# Reading mutations in an antibody Fv against a DUF5678 protein

The target is a DUF5678 domain-containing protein from Lachnospiraceae: MTKKEKQRLHRELQSYYSKGIPLLLNGKKSTVKGIEKACRIAEAGEYMRDYIQDERGKLLGLSFDYIGKSSP

The starting binder is an antibody Fv: VH: QVQLVQSGAEVKKPGSSVKVSCKASGYVFTSFQISWVRQAPGQGLEYLGIYDAYNGETNYNEKFKGRVTITADKSTSTAYMELSSLRSEDTAVYYCARKPRGSPDAKLNTDVWGQGTMVTVSS VL: DVVMTQSPLSLPVTLGQPASISCRSSQSLYVRYLGDLLYWFQQRPGQSPRRLIYEVSNRDSGVPDRFSGSGSGTDFTLKISRVEAEDVGVYYCMQGGHSPYTFGQGTKLEIK

All structures and outcomes described here are computed predictions, and none comes from an experiment. Residues are numbered sequentially along each chain, and binder residues are marked VH or VL.

The site spans the target's strands, adjoining loops and part of a helix. VH lies along target Met48 to Glu55, and VH Lys99 forms a salt bridge with target Asp65. VL covers target Tyr66 to Lys69, the loop holding Asn26 and Lys28, and the helical residues Ala38 and Ile41. Each design is made from the running best and compared with it.

## VH p.Gln33His

Q: What happens when histidine replaces this CDR-H1 glutamine?

A: Predicted binding is greatly improved, and the design becomes the running best. Histidine keeps glutamine's hydrogen bond to the backbone of target Arg49 and adds packing against Met48 and Asp50. VH Thr30 gains a backbone hydrogen bond to target Gln53, while VH Asp52 leaves target Met48. The ring probably suits this spot because it supplies both a polar group and a flat packing surface.

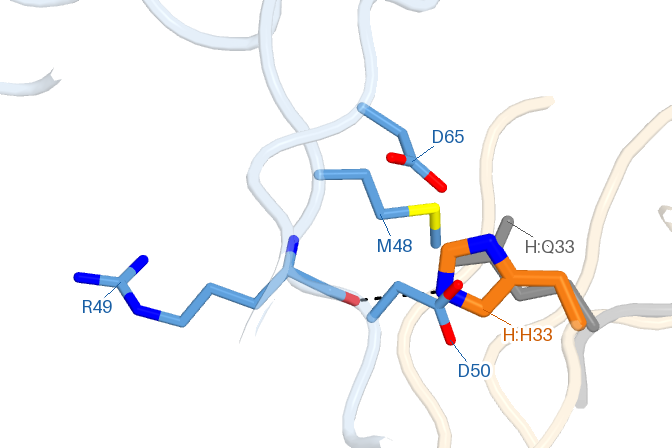
VH p.Gln33His, with the old side chain in gray, the new one in orange, and target Met48, Arg49, Asp50 and Asp65 in blue. Throughout, dashed lines are the polar contacts of just the one model drawn; the description keeps to bonds found in a majority of the models.

## VL p.Tyr33Pro + p.His98Tyr

Q: How does a proline in CDR-L1 fare alongside a tyrosine in CDR-L3?

A: The pair is predicted to improve binding, and both mutations are carried forward. VL Tyr33 lies against target Lys37, Ala38 and Ile41, whereas proline meets only Ala38. At VL 98, histidine grazes target Gly68 and Lys69, while tyrosine settles against Lys69. That packing may outweigh the smaller helix contact, but neither mutation is tested alone, so neither can take the credit.

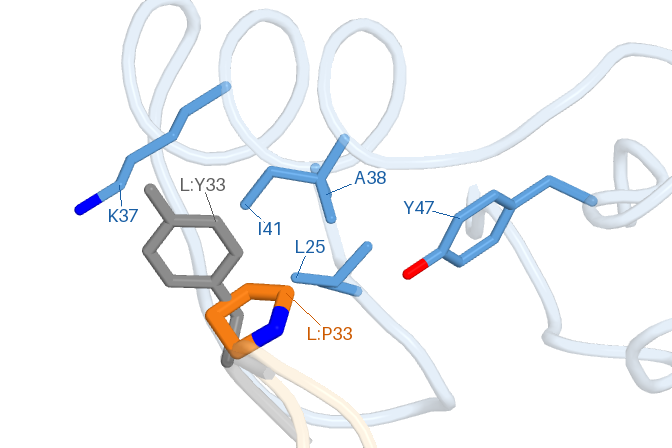
VL p.Tyr33Pro beside target Lys37, Ala38 and Ile41.

## VL p.Gly97Leu

Q: What does leucine do in place of this CDR-L3 glycine?

A: It ranks far worse, so glycine stays. VL Gly97 makes a backbone-to-backbone hydrogen bond with target Lys69. The leucine design yields no reliable model of the complex, so its contacts cannot be read. A side chain here may crowd the loop or disfavor a backbone shape that glycine adopts easily.

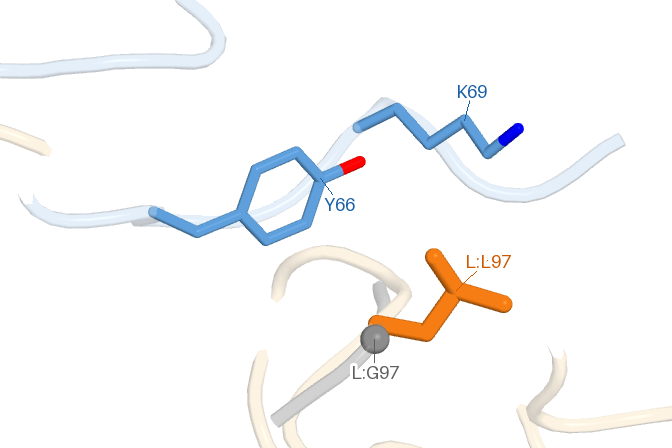
VL p.Gly97Leu with target Tyr66 and Lys69.

## VH p.Ser31Leu

Q: How does leucine compare with serine in CDR-H1?

A: Predicted binding is sharply reduced, and the mutation is dropped. VH Ser31 rests on target Gln53 and hydrogen-bonds to its backbone. Leucine contacts target Tyr51 and Gln53, with a backbone bond to Tyr51 instead. Meanwhile VH Thr30 loses both hydrogen bonds to target Gln53, and VH His33 loses target Asp50. The bulkier, nonpolar residue appears to upset a closely fitted polar network.

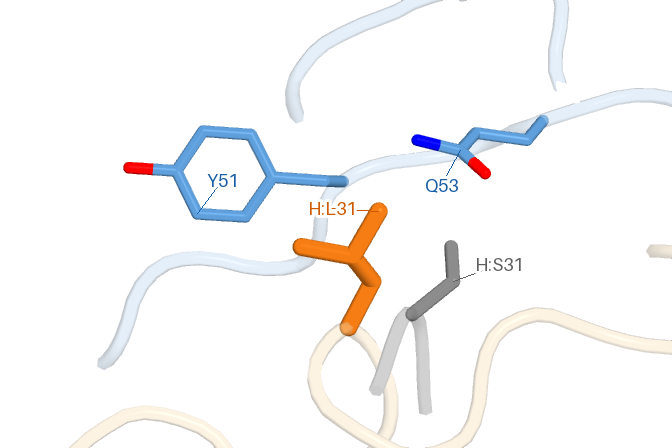
VH p.Ser31Leu near target Tyr51 and Gln53, with the old binder overlaid on the new pose.

## VH p.Glu57Asn

Q: What follows when this CDR-H2 glutamate becomes a shorter, neutral asparagine?

A: The design scores below the running best and is set aside. Glutamate packs against target Met48, which asparagine hardly reaches. VH Asp52 picks up a contact with that methionine, apparently without making up the difference. Glutamate's extra methylene may provide useful reach.

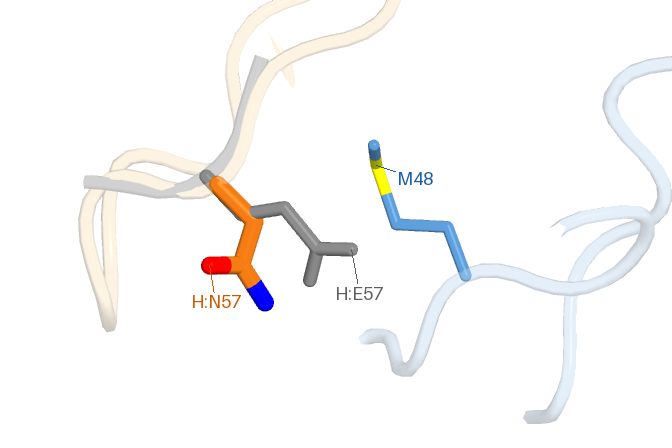
VH p.Glu57Asn next to target Met48.

## VH p.Ser31Tyr + p.Pro104Gln

Q: What is the effect of tyrosine in CDR-H1 with glutamine in CDR-H3?

A: Together they are expected to hurt binding badly, and neither is kept. VH Tyr31 lies against target Gln53 and Asp54 and bonds to the backbones of Asp54 and Gly57. However, serine's hydrogen bond to target Gln53 goes, as do both from VH Thr30, and VH Ile50 loses target Met48. At VH 104, proline's faint contact with target Leu24 and Ile52 gives way to no consistent contact. The lost bonds are a plausible cause, though the two mutations cannot be separated.

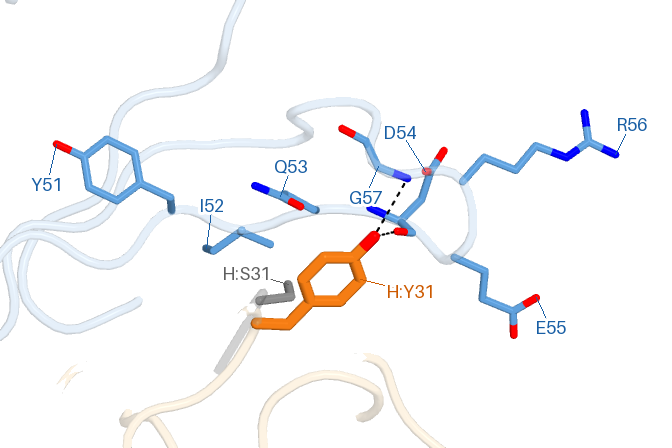
VH p.Ser31Tyr along target Tyr51 through Gly57.

## VL p.Glu55Met

Q: How does methionine fare in place of this CDR-L2 glutamate?

A: It is predicted to impair binding severely, so glutamate remains. VL Glu55 hydrogen-bonds to target Asn26 and forms a salt bridge with Lys28, while uncharged methionine only brushes them. A few VH contacts also shift, including loss of the VH Thr30 backbone bond to target Gln53. The simplest reading is that this polar patch favors a carboxylate.

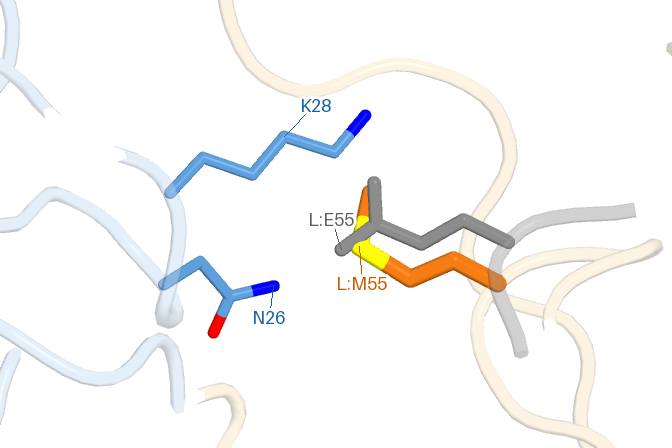
VL p.Glu55Met facing target Asn26 and Lys28.

## VL p.Gly97Glu

Q: What happens when glutamate is placed at VL 97, near a target lysine?

A: The design ranks worse and is not kept. Glutamate preserves the backbone bond with target Lys69 and adds both packing and a salt bridge to it, so the contacts do not explain the result. As with leucine, giving up glycine may carry a conformational cost.

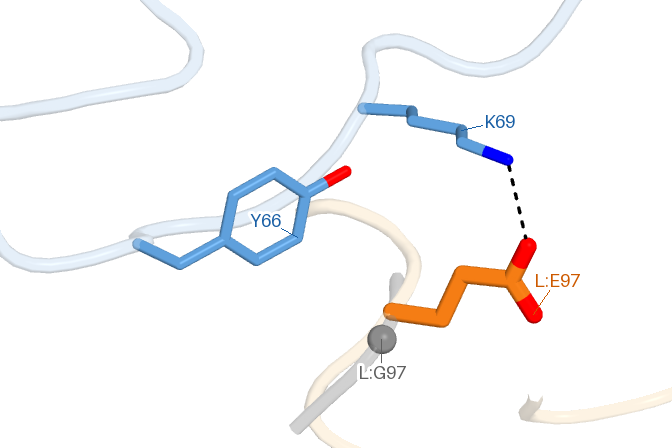
VL p.Gly97Glu with target Tyr66 and Lys69.

## VH p.Ser31Asn + VL p.Gly97Asp

Q: How do two compact polar residues, asparagine and aspartate, do at these positions?

A: They score far below the running best, and both are discarded. The original serine and glycine bond to the backbones of target Gln53 and Lys69, respectively. The new complex is too uncertain to show what becomes of those bonds, and the loss cannot be assigned to either mutation.

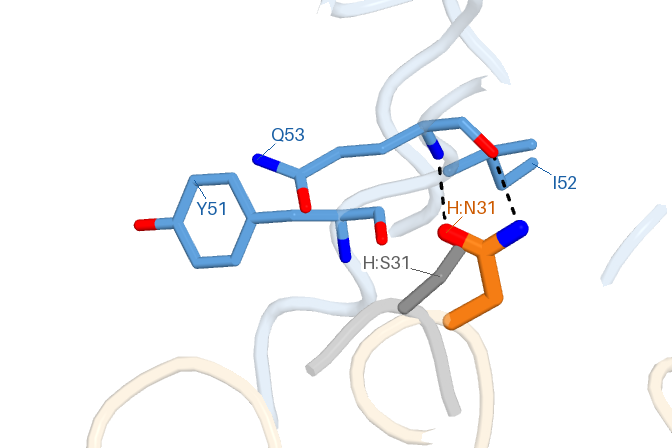
VH p.Ser31Asn with target Tyr51, Ile52 and Gln53.

## VH p.Gly102Leu

Q: What does leucine do in place of a glycine in CDR-H3?

A: Predicted binding is essentially unchanged, and the running best keeps glycine. Glycine skims target Leu24 and Gly27, and leucine skims Asn26 and Gly27. Elsewhere, VH Asp52 gains contact with target Met48 and Tyr51, and VH Asn55 bonds to that tyrosine. The VH Lys99 salt bridge is lost, along with VL contacts to target Ala38 and Leu25. These shifts may roughly cancel.

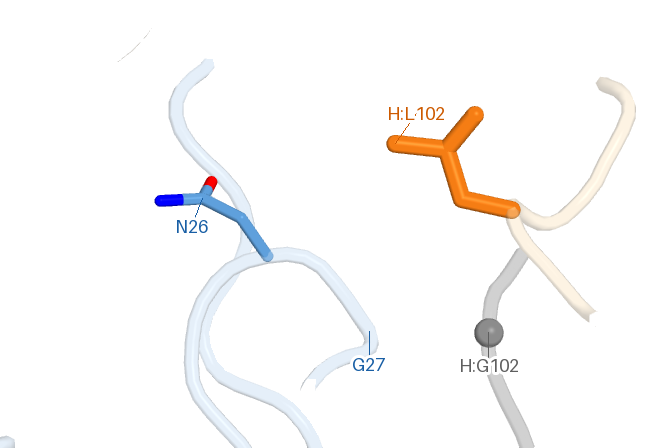
VH p.Gly102Leu beside target Asn26 and Gly27.

## VH p.Ser31Asn + p.Tyr54Asp

Q: What if asparagine at VH 31 is paired with aspartate in CDR-H2?

A: The combination ranks far worse, leaving the running best as it is. Asparagine reproduces serine's contacts with target Gln53. VH Tyr54 covers target Tyr51 and Gln53, but aspartate scarcely meets Tyr51. VH Thr30 also loses both bonds to target Gln53, and VH His33 its bond to target Arg49. Removing the aromatic surface may matter, but either mutation could be disturbing CDR-H1.

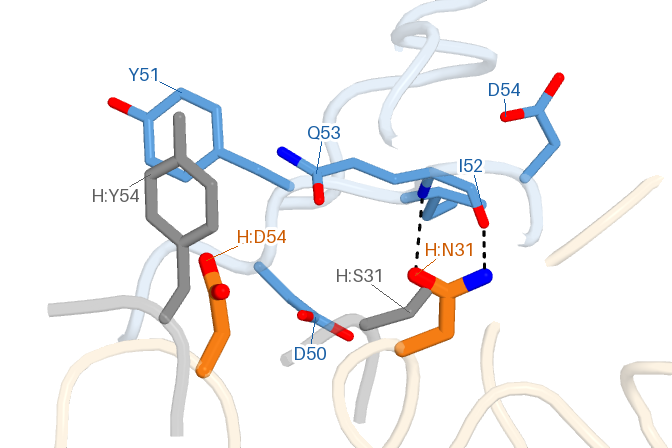
VH p.Ser31Asn + p.Tyr54Asp along target Asp50 through Asp54.

## VH p.Pro104Tyr

Q: How does tyrosine compare with this CDR-H3 proline?

A: It is expected to help binding and joins the running best. Proline makes only glancing contact with target Leu24 and Ile52. Tyrosine packs against target Pro22, Leu24 and Lys29, and its backbone bonds to that of Gly27. VH Ser103 gains a backbone bond to the same glycine, and VH Val28 picks up contact with target Asp54. The large ring seems to reach a patch of aliphatic carbon that proline cannot cover.

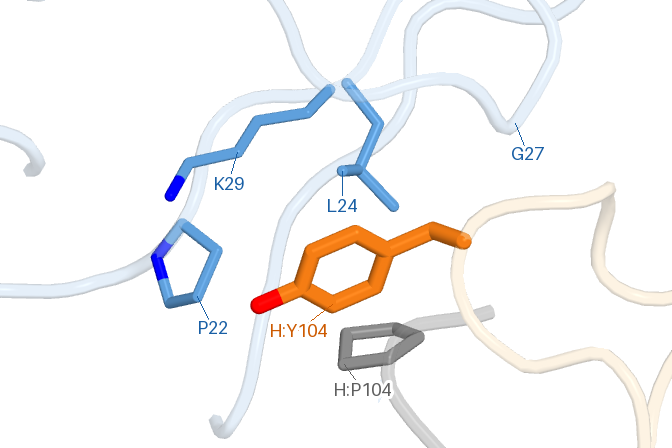
VH p.Pro104Tyr near target Pro22, Leu24, Gly27 and Lys29, with the old binder overlaid on the new pose.

## VH p.Asn59Glu

Q: What follows when this CDR-H2 asparagine becomes glutamate?

A: Predicted binding is greatly reduced, so asparagine stays. Both residues contact target Ile67, and glutamate also reaches Met48, while VH Val28 loses target Asp54. These changes do not account for so large a drop. One possibility is the cost of stripping water from a charge beside two hydrophobic side chains.

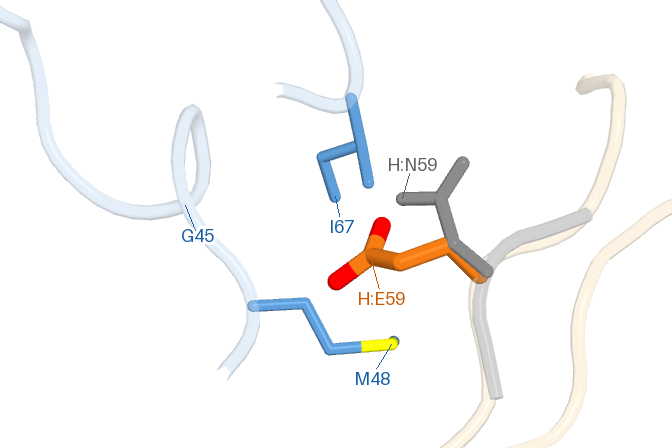
VH p.Asn59Glu with target Gly45, Met48 and Ile67.

## VH p.Ser31Gly

Q: What happens when the side chain at VH 31 is removed altogether?

A: The design scores far below the running best, and serine is retained. Glycine only grazes target Asp50 through Gln53, without serine's packing or hydrogen bond at Gln53. VH Val28 also loses target Asp54. Taken with the larger replacements, this suggests that both serine's size and its hydroxyl matter.

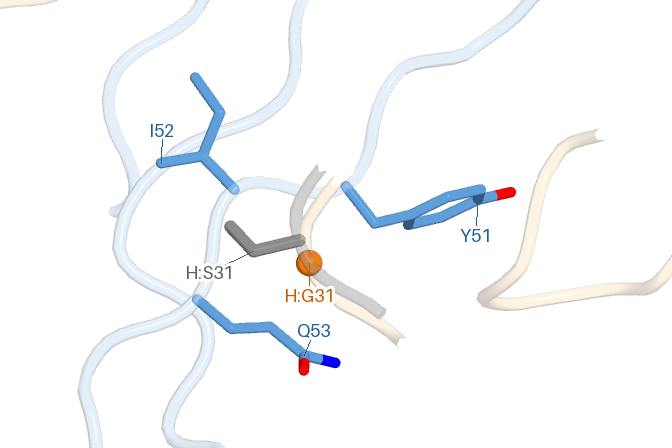
VH p.Ser31Gly beside target Tyr51, Ile52 and Gln53.

## VL p.Gly97Lys

Q: How does a positively charged side chain fare at VL 97?

A: Lysine is predicted to impair binding and is not adopted. It keeps the backbone bond with target Lys69 and packs against that residue. However, VL Ser99 loses target Gly68, VL Arg32 loses target Ile41, and VH Val28 loses target Asp54. Since acidic, basic and hydrophobic replacements all rank worse, glycine's shape or flexibility is a likelier explanation than charge.

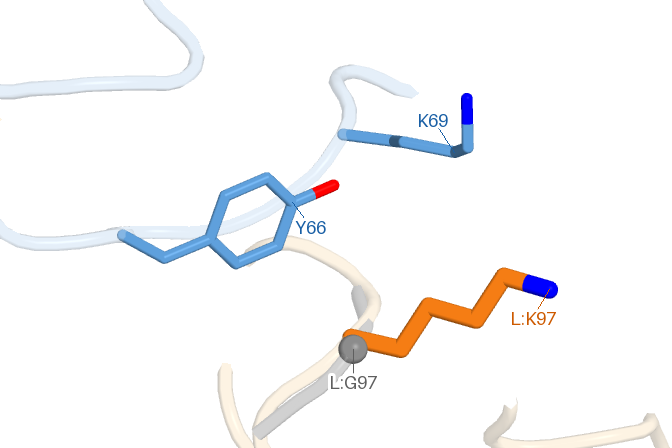
VL p.Gly97Lys with target Tyr66 and Lys69.

## The overall best: VH p.Gln33His + p.Pro104Tyr + VL p.Tyr33Pro + p.His98Tyr

This design ranks far better than the start, and its interface is predicted with confidence: VH: QVQLVQSGAEVKKPGSSVKVSCKASGYVFTSFHISWVRQAPGQGLEYLGIYDAYNGETNYNEKFKGRVTITADKSTSTAYMELSSLRSEDTAVYYCARKPRGSYDAKLNTDVWGQGTMVTVSS VL: DVVMTQSPLSLPVTLGQPASISCRSSQSLYVRPLGDLLYWFQQRPGQSPRRLIYEVSNRDSGVPDRFSGSGSGTDFTLKISRVEAEDVGVYYCMQGGYSPYTFGQGTKLEIK

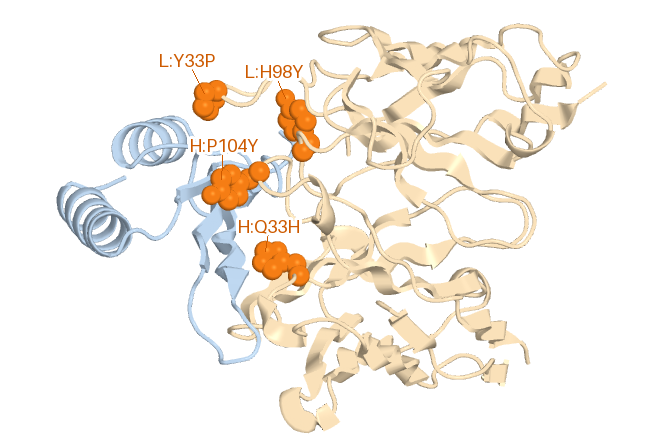
The whole final complex, with the target in pale blue, the binder in pale orange, and side chains that differ from the start as orange spheres.

## What this target wants from a binder

Along target Met48 to Gln53, the predictions favor hydrogen bonds combined with close packing: threonine at VH 30, serine at VH 31 and histidine at VH 33. VH Tyr54 adds an aromatic surface there, though its role is not isolated. At VH 104, they favor a tyrosine that reaches target Pro22, Leu24 and Lys29.

Around target Tyr66 to Lys69, they favor glycine at VL 97, which bonds to the target backbone as VL Ser99 and VL Tyr101 do. Hydrophobic VL Val31, Leu34 and Leu37 gather on target Tyr66, and VL Pro33 and Tyr98 are supported only as a pair. An acid is favored at VL 55, facing target Asn26 and Lys28, and the best model also pairs VH Lys99 and Arg101 with target Asp65 and Asp50.

The predictions argue against enlarging or removing the VH 31 side chain, adding one at VL 97, making VL 55 nonpolar, shortening VH Glu57 to asparagine, or placing glutamate at VH 59. Extra contacts at the mutated residue are not enough to earn a better rank, so check what its neighbors lose as well.